The target is a peptidase inhibitor I78 family protein from Pseudomonas, or possibly one domain of it: MNNEEAKAALAKLIGCEYTEATKAEITKLTGRARVVGPTDASTMEIDESRIHVLAGGNGVITGFRFG

The starting binder is an antibody Fv: VH: QVQLVQSGAEVKKPGSSVKVSCKASGGSISKSAIGWVRQAPGQGLEWVGSVVPRLGVINYARKFQGRVTITADKSSNIAYMELTSLRFEDTAVYYCARGMEEVVGGVVDYDVFDFEVWGQGTTVTVSS VL: QSALTQPPSASGSPGQSVTISCTGTYNDIGGDNYVSWYQQHAGKVPKLMIFEVSKRPSGVPDRFSGSKSGNTASLTVSGLQAEDEADYYCSSLLDNLGRLVFGGGTKLTVL

Predicted starting complex, target first:
Amino acid sequence: MNNEEAKAALAKLIGCEYTEATKAEITKLTGRARVVGPTDASTMEIDESRIHVLAGGNGVITGFRFG
Amino acid sequence: QVQLVQSGAEVKKPGSSVKVSCKASGGSISKSAIGWVRQAPGQGLEWVGSVVPRLGVINYARKFQGRVTITADKSSNIAYMELTSLRFEDTAVYYCARGMEEVVGGVVDYDVFDFEVWGQGTTVTVSS
Amino acid sequence: QSALTQPPSASGSPGQSVTISCTGTYNDIGGDNYVSWYQQHAGKVPKLMIFEVSKRPSGVPDRFSGSKSGNTASLTVSGLQAEDEADYYCSSLLDNLGRLVFGGGTKLTVL
């Protein structure tokens, strides 16, 4: 699954509240082990397969980015 | 083809408020994010804040927190930015801009940091 | 909220390549921050040239390219043309909460 396909698989999560279960759901949908939540720290390592969850201050998921 | 048309120039006194409108045509504001970016005379671009109208998500730059209110009216297809307690340094052109609309598998991607469509700008002058 | 650091000016002759830098810290460039680049001709609205560090929107010629290394993002304009004379701004996605910052801008002159 490339990043475009992964983004499409995750689109159903846009508009949902980010919760502690969201990382596991992203891994289930994409097969990707490395997921960074909206307020998580990330490493300095660059990983094109790593998924970052974008959210608003109210915790609503707005999108995803890779890196 | 989406276009953003902004309200006309404003001349305001210090301490007052301004509300700038941004109307989309050729597409819905609910299909993307709307950002607000200002540019003081001879200066660079400065992000003020953004709204994702469908999701009710709003973000402000810390500098403007407490003085700015960004809203969207989905039924009229208009976004608004109101800036209060105006100062001389708020003199600038205020742009609205729409994020890229990417449709993959029939789902809109709300990318609030890649402004592809820009309004014409609204000059706000703060003068005594 | 700090602006990203760009050189105030850059120049090149037609046909040459020019690289414009955009420097920040780990928290605004050096991490997994997405970086975009905007072109603004005098008296005009900005135009998106690069997004997600290195991607080009439709209609942007491939002589515009973006990259990032460490705490520095770069815009390279190859095959420089007269119409490339403009101000260039980088922007960065500061965090996964959707907050942005712009660089101070670079005036590119075509000699």

The site spans a target helix carrying Lys7, Ala8 and Ala11, the nearby Ile14, strands bearing His52, Val60, Thr62 and Arg65, and flanking loops. Initially, CDR-H3 covers the helix, CDR-H2 rests on Val60 and Thr62, and the light chain reaches His52 and Arg65. Numbering is sequential along each chain, and residues without a chain label belong to the target. All structures and binding outcomes here are computed, not measured.

The mutant with heavy-chain aspartate 109 to isoleucine and light-chain tyrosine 34 to glycine shows about the same predicted affinity as the start. Isoleucine gives up a salt bridge to Lys7 but still packs there and adds Ile14, while glycine loses the tyrosine's contacts with Arg65 and the Phe66 backbone. Gains and losses may cancel, and neither mutation is kept.

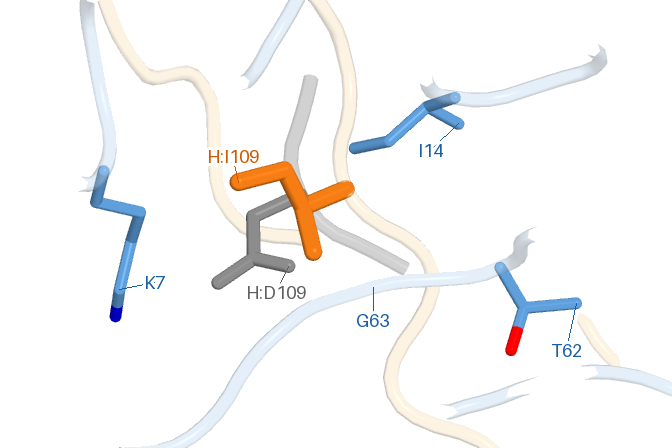
Heavy-chain aspartate 109 (gray) to isoleucine (orange), with target Lys7, Ile14, Thr62 and Gly63 in blue. These views use one predicted model apiece and draw its polar contacts as dashes; the text follows the consensus of the predictions, so the two can differ.

For heavy-chain arginine 54 to tyrosine with light-chain glutamate 52 to phenylalanine, predicted affinity goes down. Neither original residue holds the target steadily, and the mutant cannot be placed reliably, so contacts do not explain the loss.

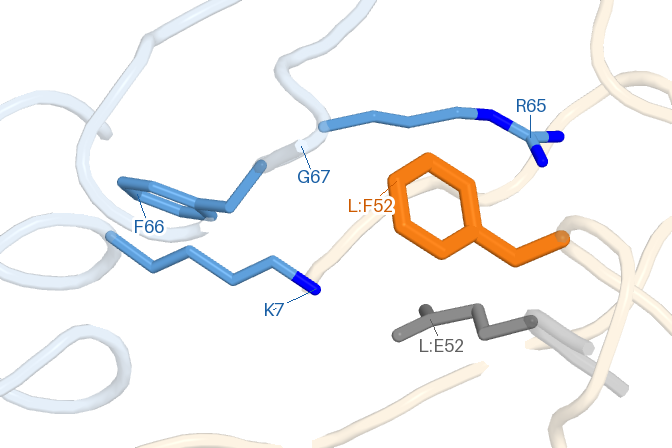
Light-chain glutamate 52 to phenylalanine, with target Lys7, Arg65 and Phe66.

With heavy-chain aspartate 109 to phenylalanine and light-chain glycine 31 to phenylalanine, modelled binding improves. The heavy-chain ring trades the Lys7 salt bridge for packing across Lys7, Ala11 and Ile14. The light-chain ring lies against His52 and Arg65, where glycine only grazed Ile46. Light-chain Leu93 also gains Arg65, although light-chain Tyr26 and Asp32 lose hydrogen bonds. The added nonpolar contact probably outweighs those losses, and both mutations carry forward with the credit undivided.

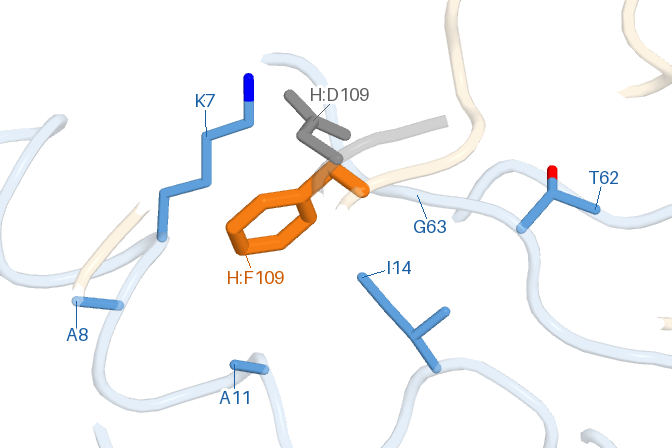
Heavy-chain aspartate 109 to phenylalanine, with target Lys7, Ala11 and Ile14.

One would expect light-chain leucine 97 to proline to weaken binding relative to the best design so far. Packing moves from Thr39 to Gly56 and Gly57, and neighbouring light-chain Asn96 loses its hydrogen bonds to Arg65 and the Ala55 backbone. Proline's constrained backbone may pull the loop out of register.

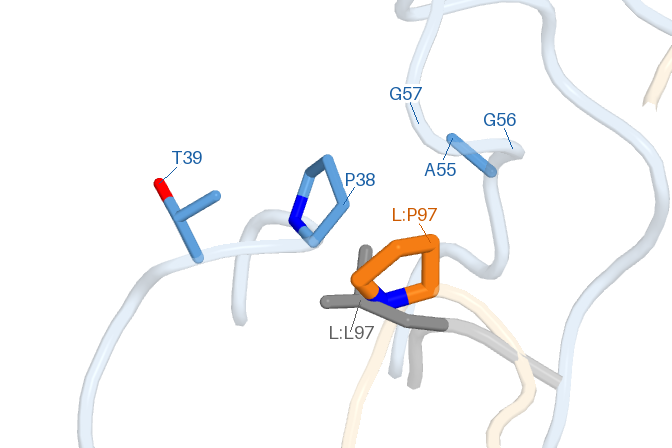
Light-chain leucine 97 to proline, with target Thr39, Ala55, Gly56 and Gly57.

Heavy-chain valine 104 to isoleucine with light-chain asparagine 33 to glutamate leaves a stronger predicted binder. The longer isoleucine keeps Ala8 and also reaches Lys7, whereas the light-chain position has no lasting contact before or after. Hydrogen bonds appear from the heavy-chain Gly56 backbone to Asn58 and from light-chain Tyr34 to Lys7. Fuller coverage of the helix is plausible, but neither mutation is isolated. Both are kept.

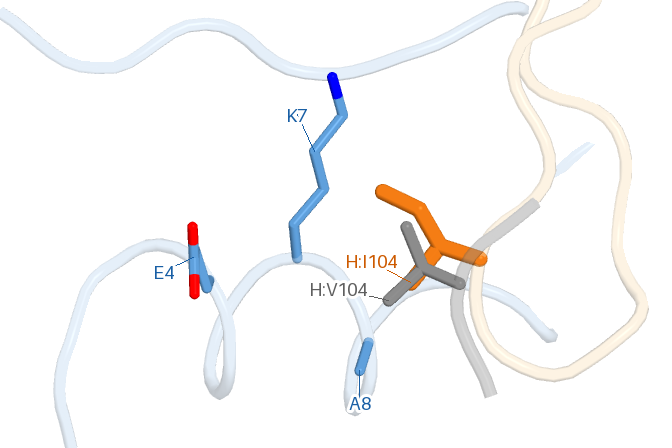
Heavy-chain valine 104 to isoleucine, with target Glu4, Lys7 and Ala8.

The mutant with light-chain leucine 93 to proline shows a loss in computed affinity. Both residues rest against Arg65, and light-chain Tyr26 gains packing on Thr43, so the contacts offer no explanation. Proline may strain CDR-L3.

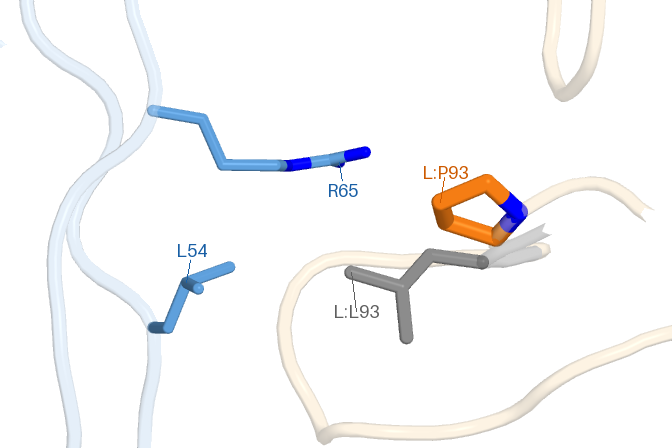
Light-chain leucine 93 to proline, with target Leu54 and Arg65.

For heavy-chain leucine 55 to asparagine, glycine 56 to leucine and asparagine 59 to histidine, plus light-chain aspartate 95 to asparagine, predicted affinity goes sharply down. The original leucine covers Gly15, Val60 and Thr62, the glycine backbone bonds to Asn58, and the other two only brush the target. No dependable pose emerges for the mutant, so the loss of a hydrophobic anchor is only one possible cause.

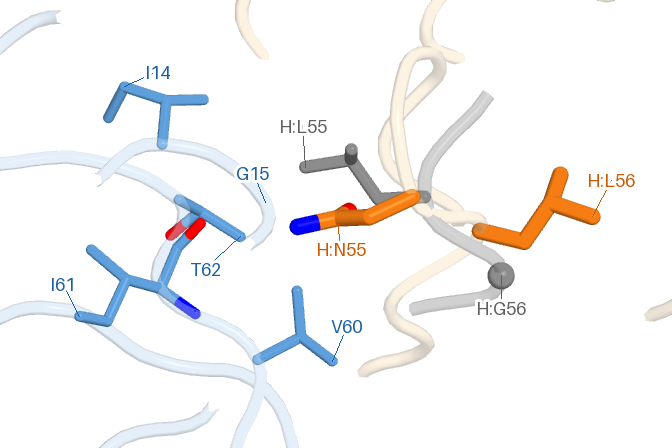
Heavy-chain leucine 55 to asparagine and glycine 56 to leucine, overlaid on the earlier pose, with target Gly15, Val60 and Thr62.

With heavy-chain glycine 99 to threonine, modelled binding improves. Neither residue steadily touches the target, but heavy-chain Phe113 gains packing on Leu54, while heavy-chain Gly56 loses its bond to Asn58. The effect seems indirect, perhaps because threonine restricts a flexible point at the base of CDR-H3. The mutation carries forward.

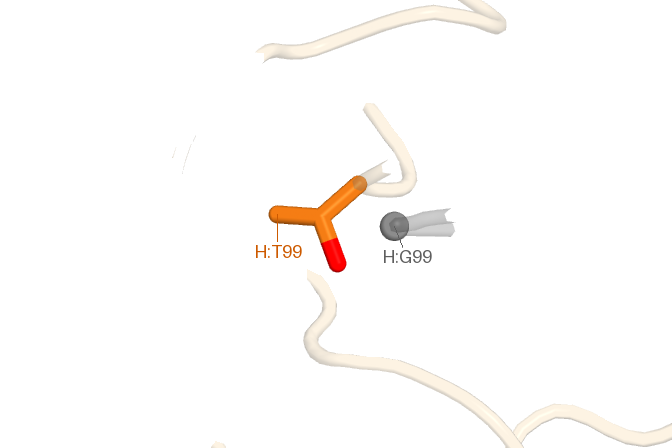
Heavy-chain glycine 99 to threonine, with no target residue close enough to draw.

One would expect heavy-chain isoleucine 58 to threonine and glycine 105 to asparagine to leave binding about as tight as in the best design so far. Both positions previously lack steady contacts. Threonine now makes a backbone-to-backbone hydrogen bond with Gly57, and asparagine grazes Ala8. However, heavy-chain Leu55 loses Thr62 and light-chain Asn96 loses Leu54, possibly offsetting the gain. Neither mutation is kept.

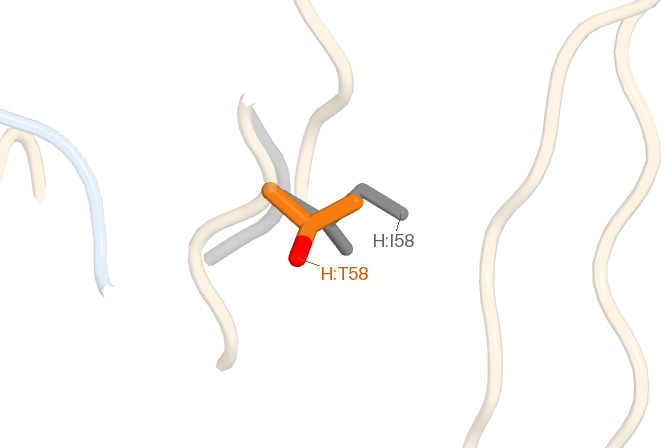
Heavy-chain isoleucine 58 to threonine, with no target residue close enough to draw.

Heavy-chain alanine 33 to serine leaves a roughly equal predicted binder. Neither side chain engages the target, so the added hydroxyl apparently has nothing to offer, and alanine stays.

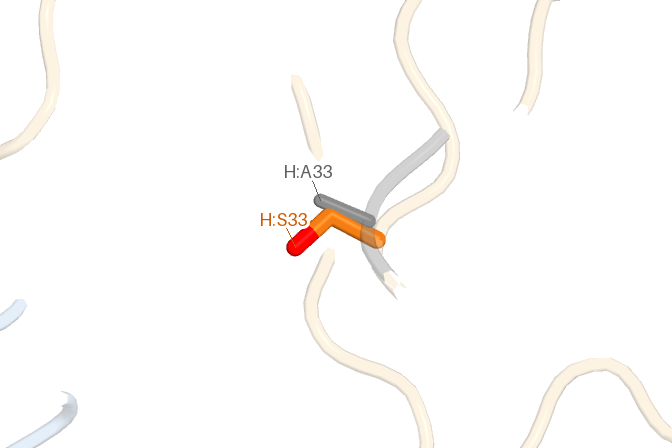
Heavy-chain alanine 33 to serine, with no target residue close enough to draw.

The mutant with heavy-chain phenylalanine 109 to glutamine and light-chain aspartate 95 to glutamine shows a large loss in computed affinity. The ring by now packs against Lys7, Ala11, Ile14 and Phe64, and its replacement merely skims the first three. Heavy-chain Glu102 loses its Lys7 salt bridge, and heavy-chain Val107 and Phe113 lose packing. The light-chain glutamine exchanges a faint touch on Arg65 for a hydrogen bond to Ser42, which probably cannot repay an uncovered hydrophobic patch.

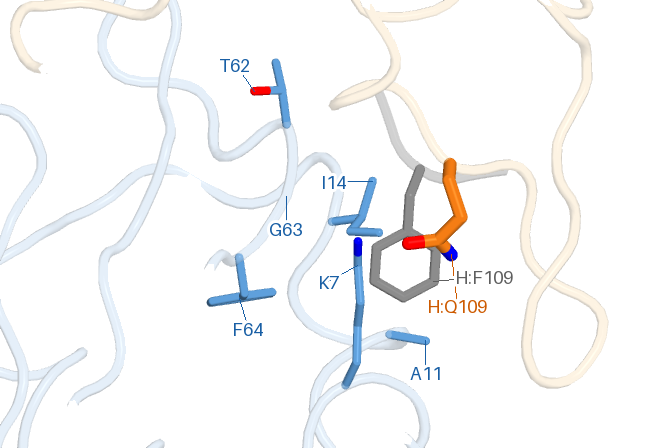
Heavy-chain phenylalanine 109 to glutamine, with target Lys7, Ala11, Ile14 and Phe64.

For heavy-chain leucine 55 to phenylalanine and asparagine 59 to valine, predicted affinity falls steeply. The ring keeps Gly15 and Val60 but swaps Thr62 for Ile14, and valine loses the asparagine's slight contact with Gly56 and Gly57. Despite new contacts with Asn58 and Arg65, heavy-chain Val107 and Tyr110 come off Ile14, and heavy-chain Phe109 comes off Phe64. The bulkier ring may be crowding CDR-H3 away.

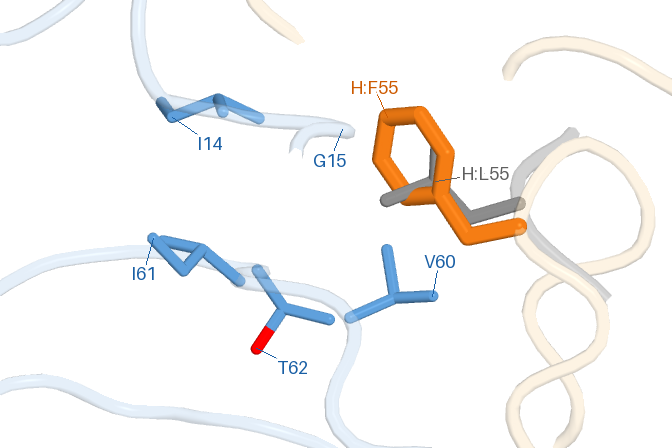
Heavy-chain leucine 55 to phenylalanine, with target Ile14, Gly15, Val60 and Thr62.

With heavy-chain valine 57 to leucine and light-chain glycine 30 to aspartate, modelled binding worsens. Leucine keeps Val60 but leaves Gly56 and Thr62 for Asn58, and heavy-chain Leu55 loses Val60 and Thr62. Where glycine only brushed Arg65, aspartate forms a salt bridge and a backbone hydrogen bond with it and also bonds to His52, while light-chain Leu93 loses Arg65. The new polar contacts seem not to make up for the disturbed packing.

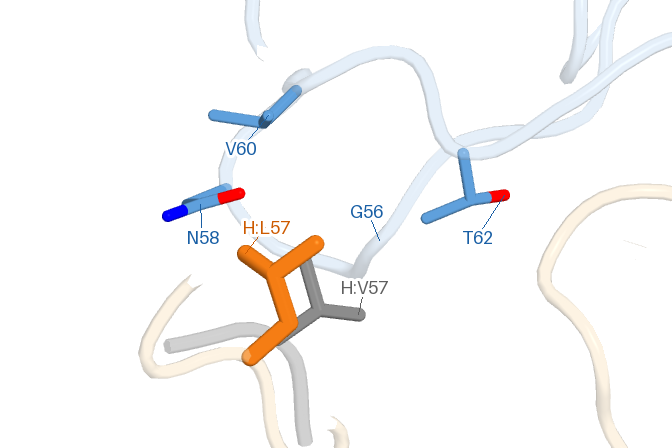
Heavy-chain valine 57 to leucine, with target Gly56, Asn58, Val60 and Thr62.

One would expect heavy-chain glycine 105 to asparagine, on its own, to leave binding about unchanged. Glycine makes no steady contact and asparagine only just reaches Ala8, apparently too little to matter. The best design so far keeps glycine.

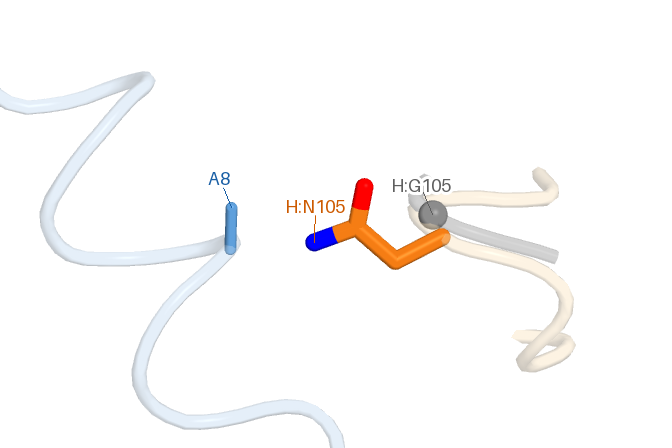
Heavy-chain glycine 105 to asparagine, with target Ala8.

Combining heavy-chain valine 52 to isoleucine, glycine 105 to asparagine and valine 108 to phenylalanine with light-chain tyrosine 34 to glycine leaves a stronger predicted binder. Isoleucine newly packs against Thr62, and asparagine now hydrogen-bonds to the Ala8 backbone. Phenylalanine grazes Ile14 as valine did, and removing the tyrosine gives up a by now marginal contact with Arg65. Heavy-chain Tyr110 and Phe113 lose some packing. Since the asparagine alone is neutral, the gain presumably involves the other mutations or their combination. All four carry forward.

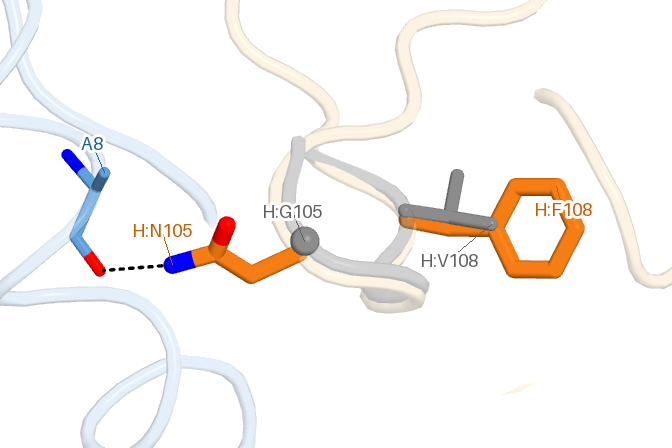
Heavy-chain glycine 105 to asparagine and valine 108 to phenylalanine, with target Ala8.

The mutant with heavy-chain aspartate 111 to leucine and light-chain aspartate 32 to asparagine shows a large loss in predicted affinity. The heavy-chain aspartate pairs with Lys7, rests on Gly63 and hydrogen-bonds to the Phe64 backbone, and leucine does none of this. The light-chain asparagine gives up a salt bridge to Arg65 and only skims Glu48 and Phe66. Heavy-chain Glu102 also loses Lys7, amid other shifts. Charge pairing likely matters, although the two mutations cannot be separated.

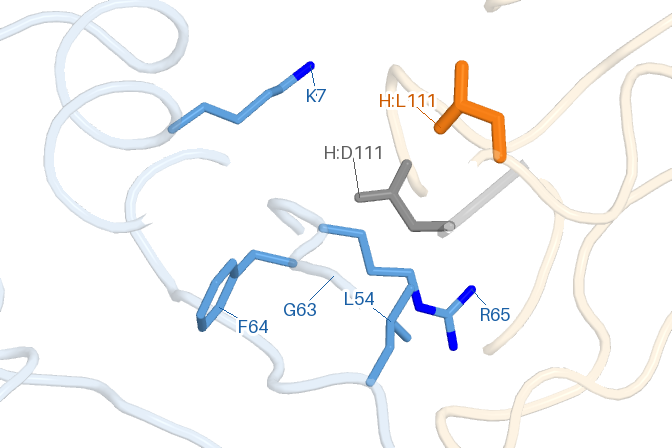
Heavy-chain aspartate 111 to leucine, with target Lys7, Gly63 and Phe64.

For heavy-chain phenylalanine 109 to aspartate with light-chain phenylalanine 31 to glycine, both returns to the starting residue, computed affinity goes far down. Aspartate regains the Lys7 salt bridge and touches Ile14 but loses Ala11 and Phe64. Glycine gives up packing on His52, Arg65 and Gly67 for faint contact with Phe66 and Gly67. Heavy-chain Glu102 loses Lys7, and heavy-chain Asp111 loses its bond to Phe64. This supports the value of the two rings as a pair.

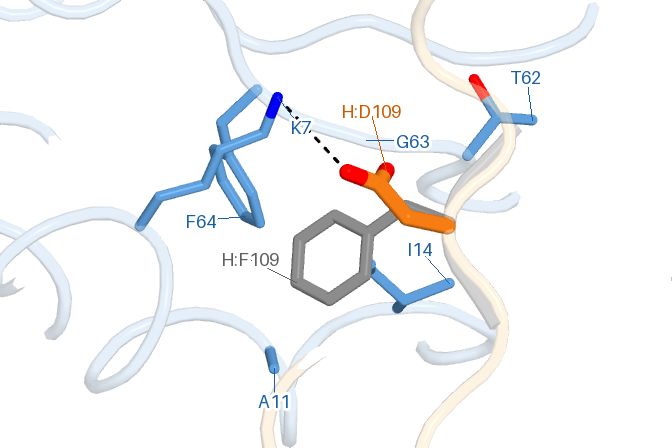
Heavy-chain phenylalanine 109 to aspartate, with target Lys7, Ala11, Ile14 and Phe64.

The best design overall carries heavy-chain Ile52, Thr99, Ile104, Asn105, Phe108 and Phe109, and light-chain Phe31, Glu33 and Gly34. It is predicted to bind far better than the start, with a confidently modelled interface.

Its sequence is: VH: QVQLVQSGAEVKKPGSSVKVSCKASGGSISKSAIGWVRQAPGQGLEWVGSVIPRLGVINYARKFQGRVTITADKSSNIAYMELTSLRFEDTAVYYCARTMEEVINGVFFYDVFDFEVWGQGTTVTVSS VL: QSALTQPPSASGSPGQSVTISCTGTYNDIGFDEGVSWYQQHAGKVPKLMIFEVSKRPSGVPDRFSGSKSGNTASLTVSGLQAEDEADYYCSSLLDNLGRLVFGGGTKLTVL

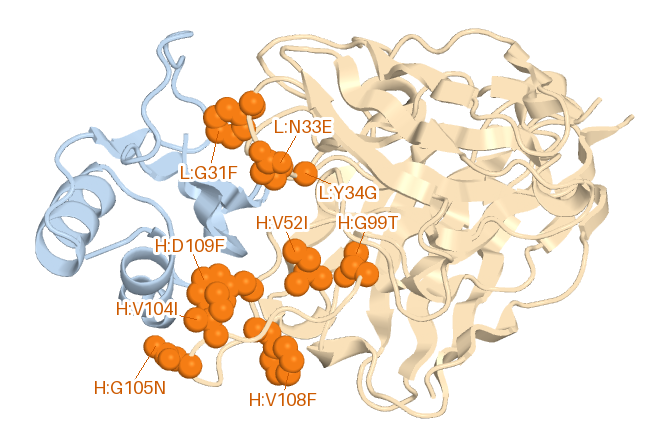
The final complex, with the target in pale blue, the binder in pale orange and side chains that differ from the start as orange spheres.

Against this target, the predictions favor aromatic packing backed by well-placed acids. Heavy-chain Phe109 covers the patch formed by Lys7, Ala11, Ile14 and Phe64, flanked by aliphatic heavy-chain Ile104 and Val107, while light-chain Phe31 covers His52 and Arg65. Heavy-chain Glu102 and Asp111 pair with target Lys7, and light-chain Asp32 pairs with target Arg65. The surface around Val60 and Thr62 suits the modest aliphatic side chains of heavy-chain Ile52, Leu55 and Val57. Light-chain Asn96 supplies hydrogen bonds to His52 and Ala55, and threonine is favored over glycine at heavy-chain position 99 despite making no steady contact.

The predictions disfavor proline in place of light-chain Leu93 or Leu97. Less certainly, since these mutations come in combinations, they also disfavor polar residues at heavy-chain positions 55 and 109, extra bulk at heavy-chain positions 55 and 57, and neutralizing heavy-chain Asp111 and light-chain Asp32.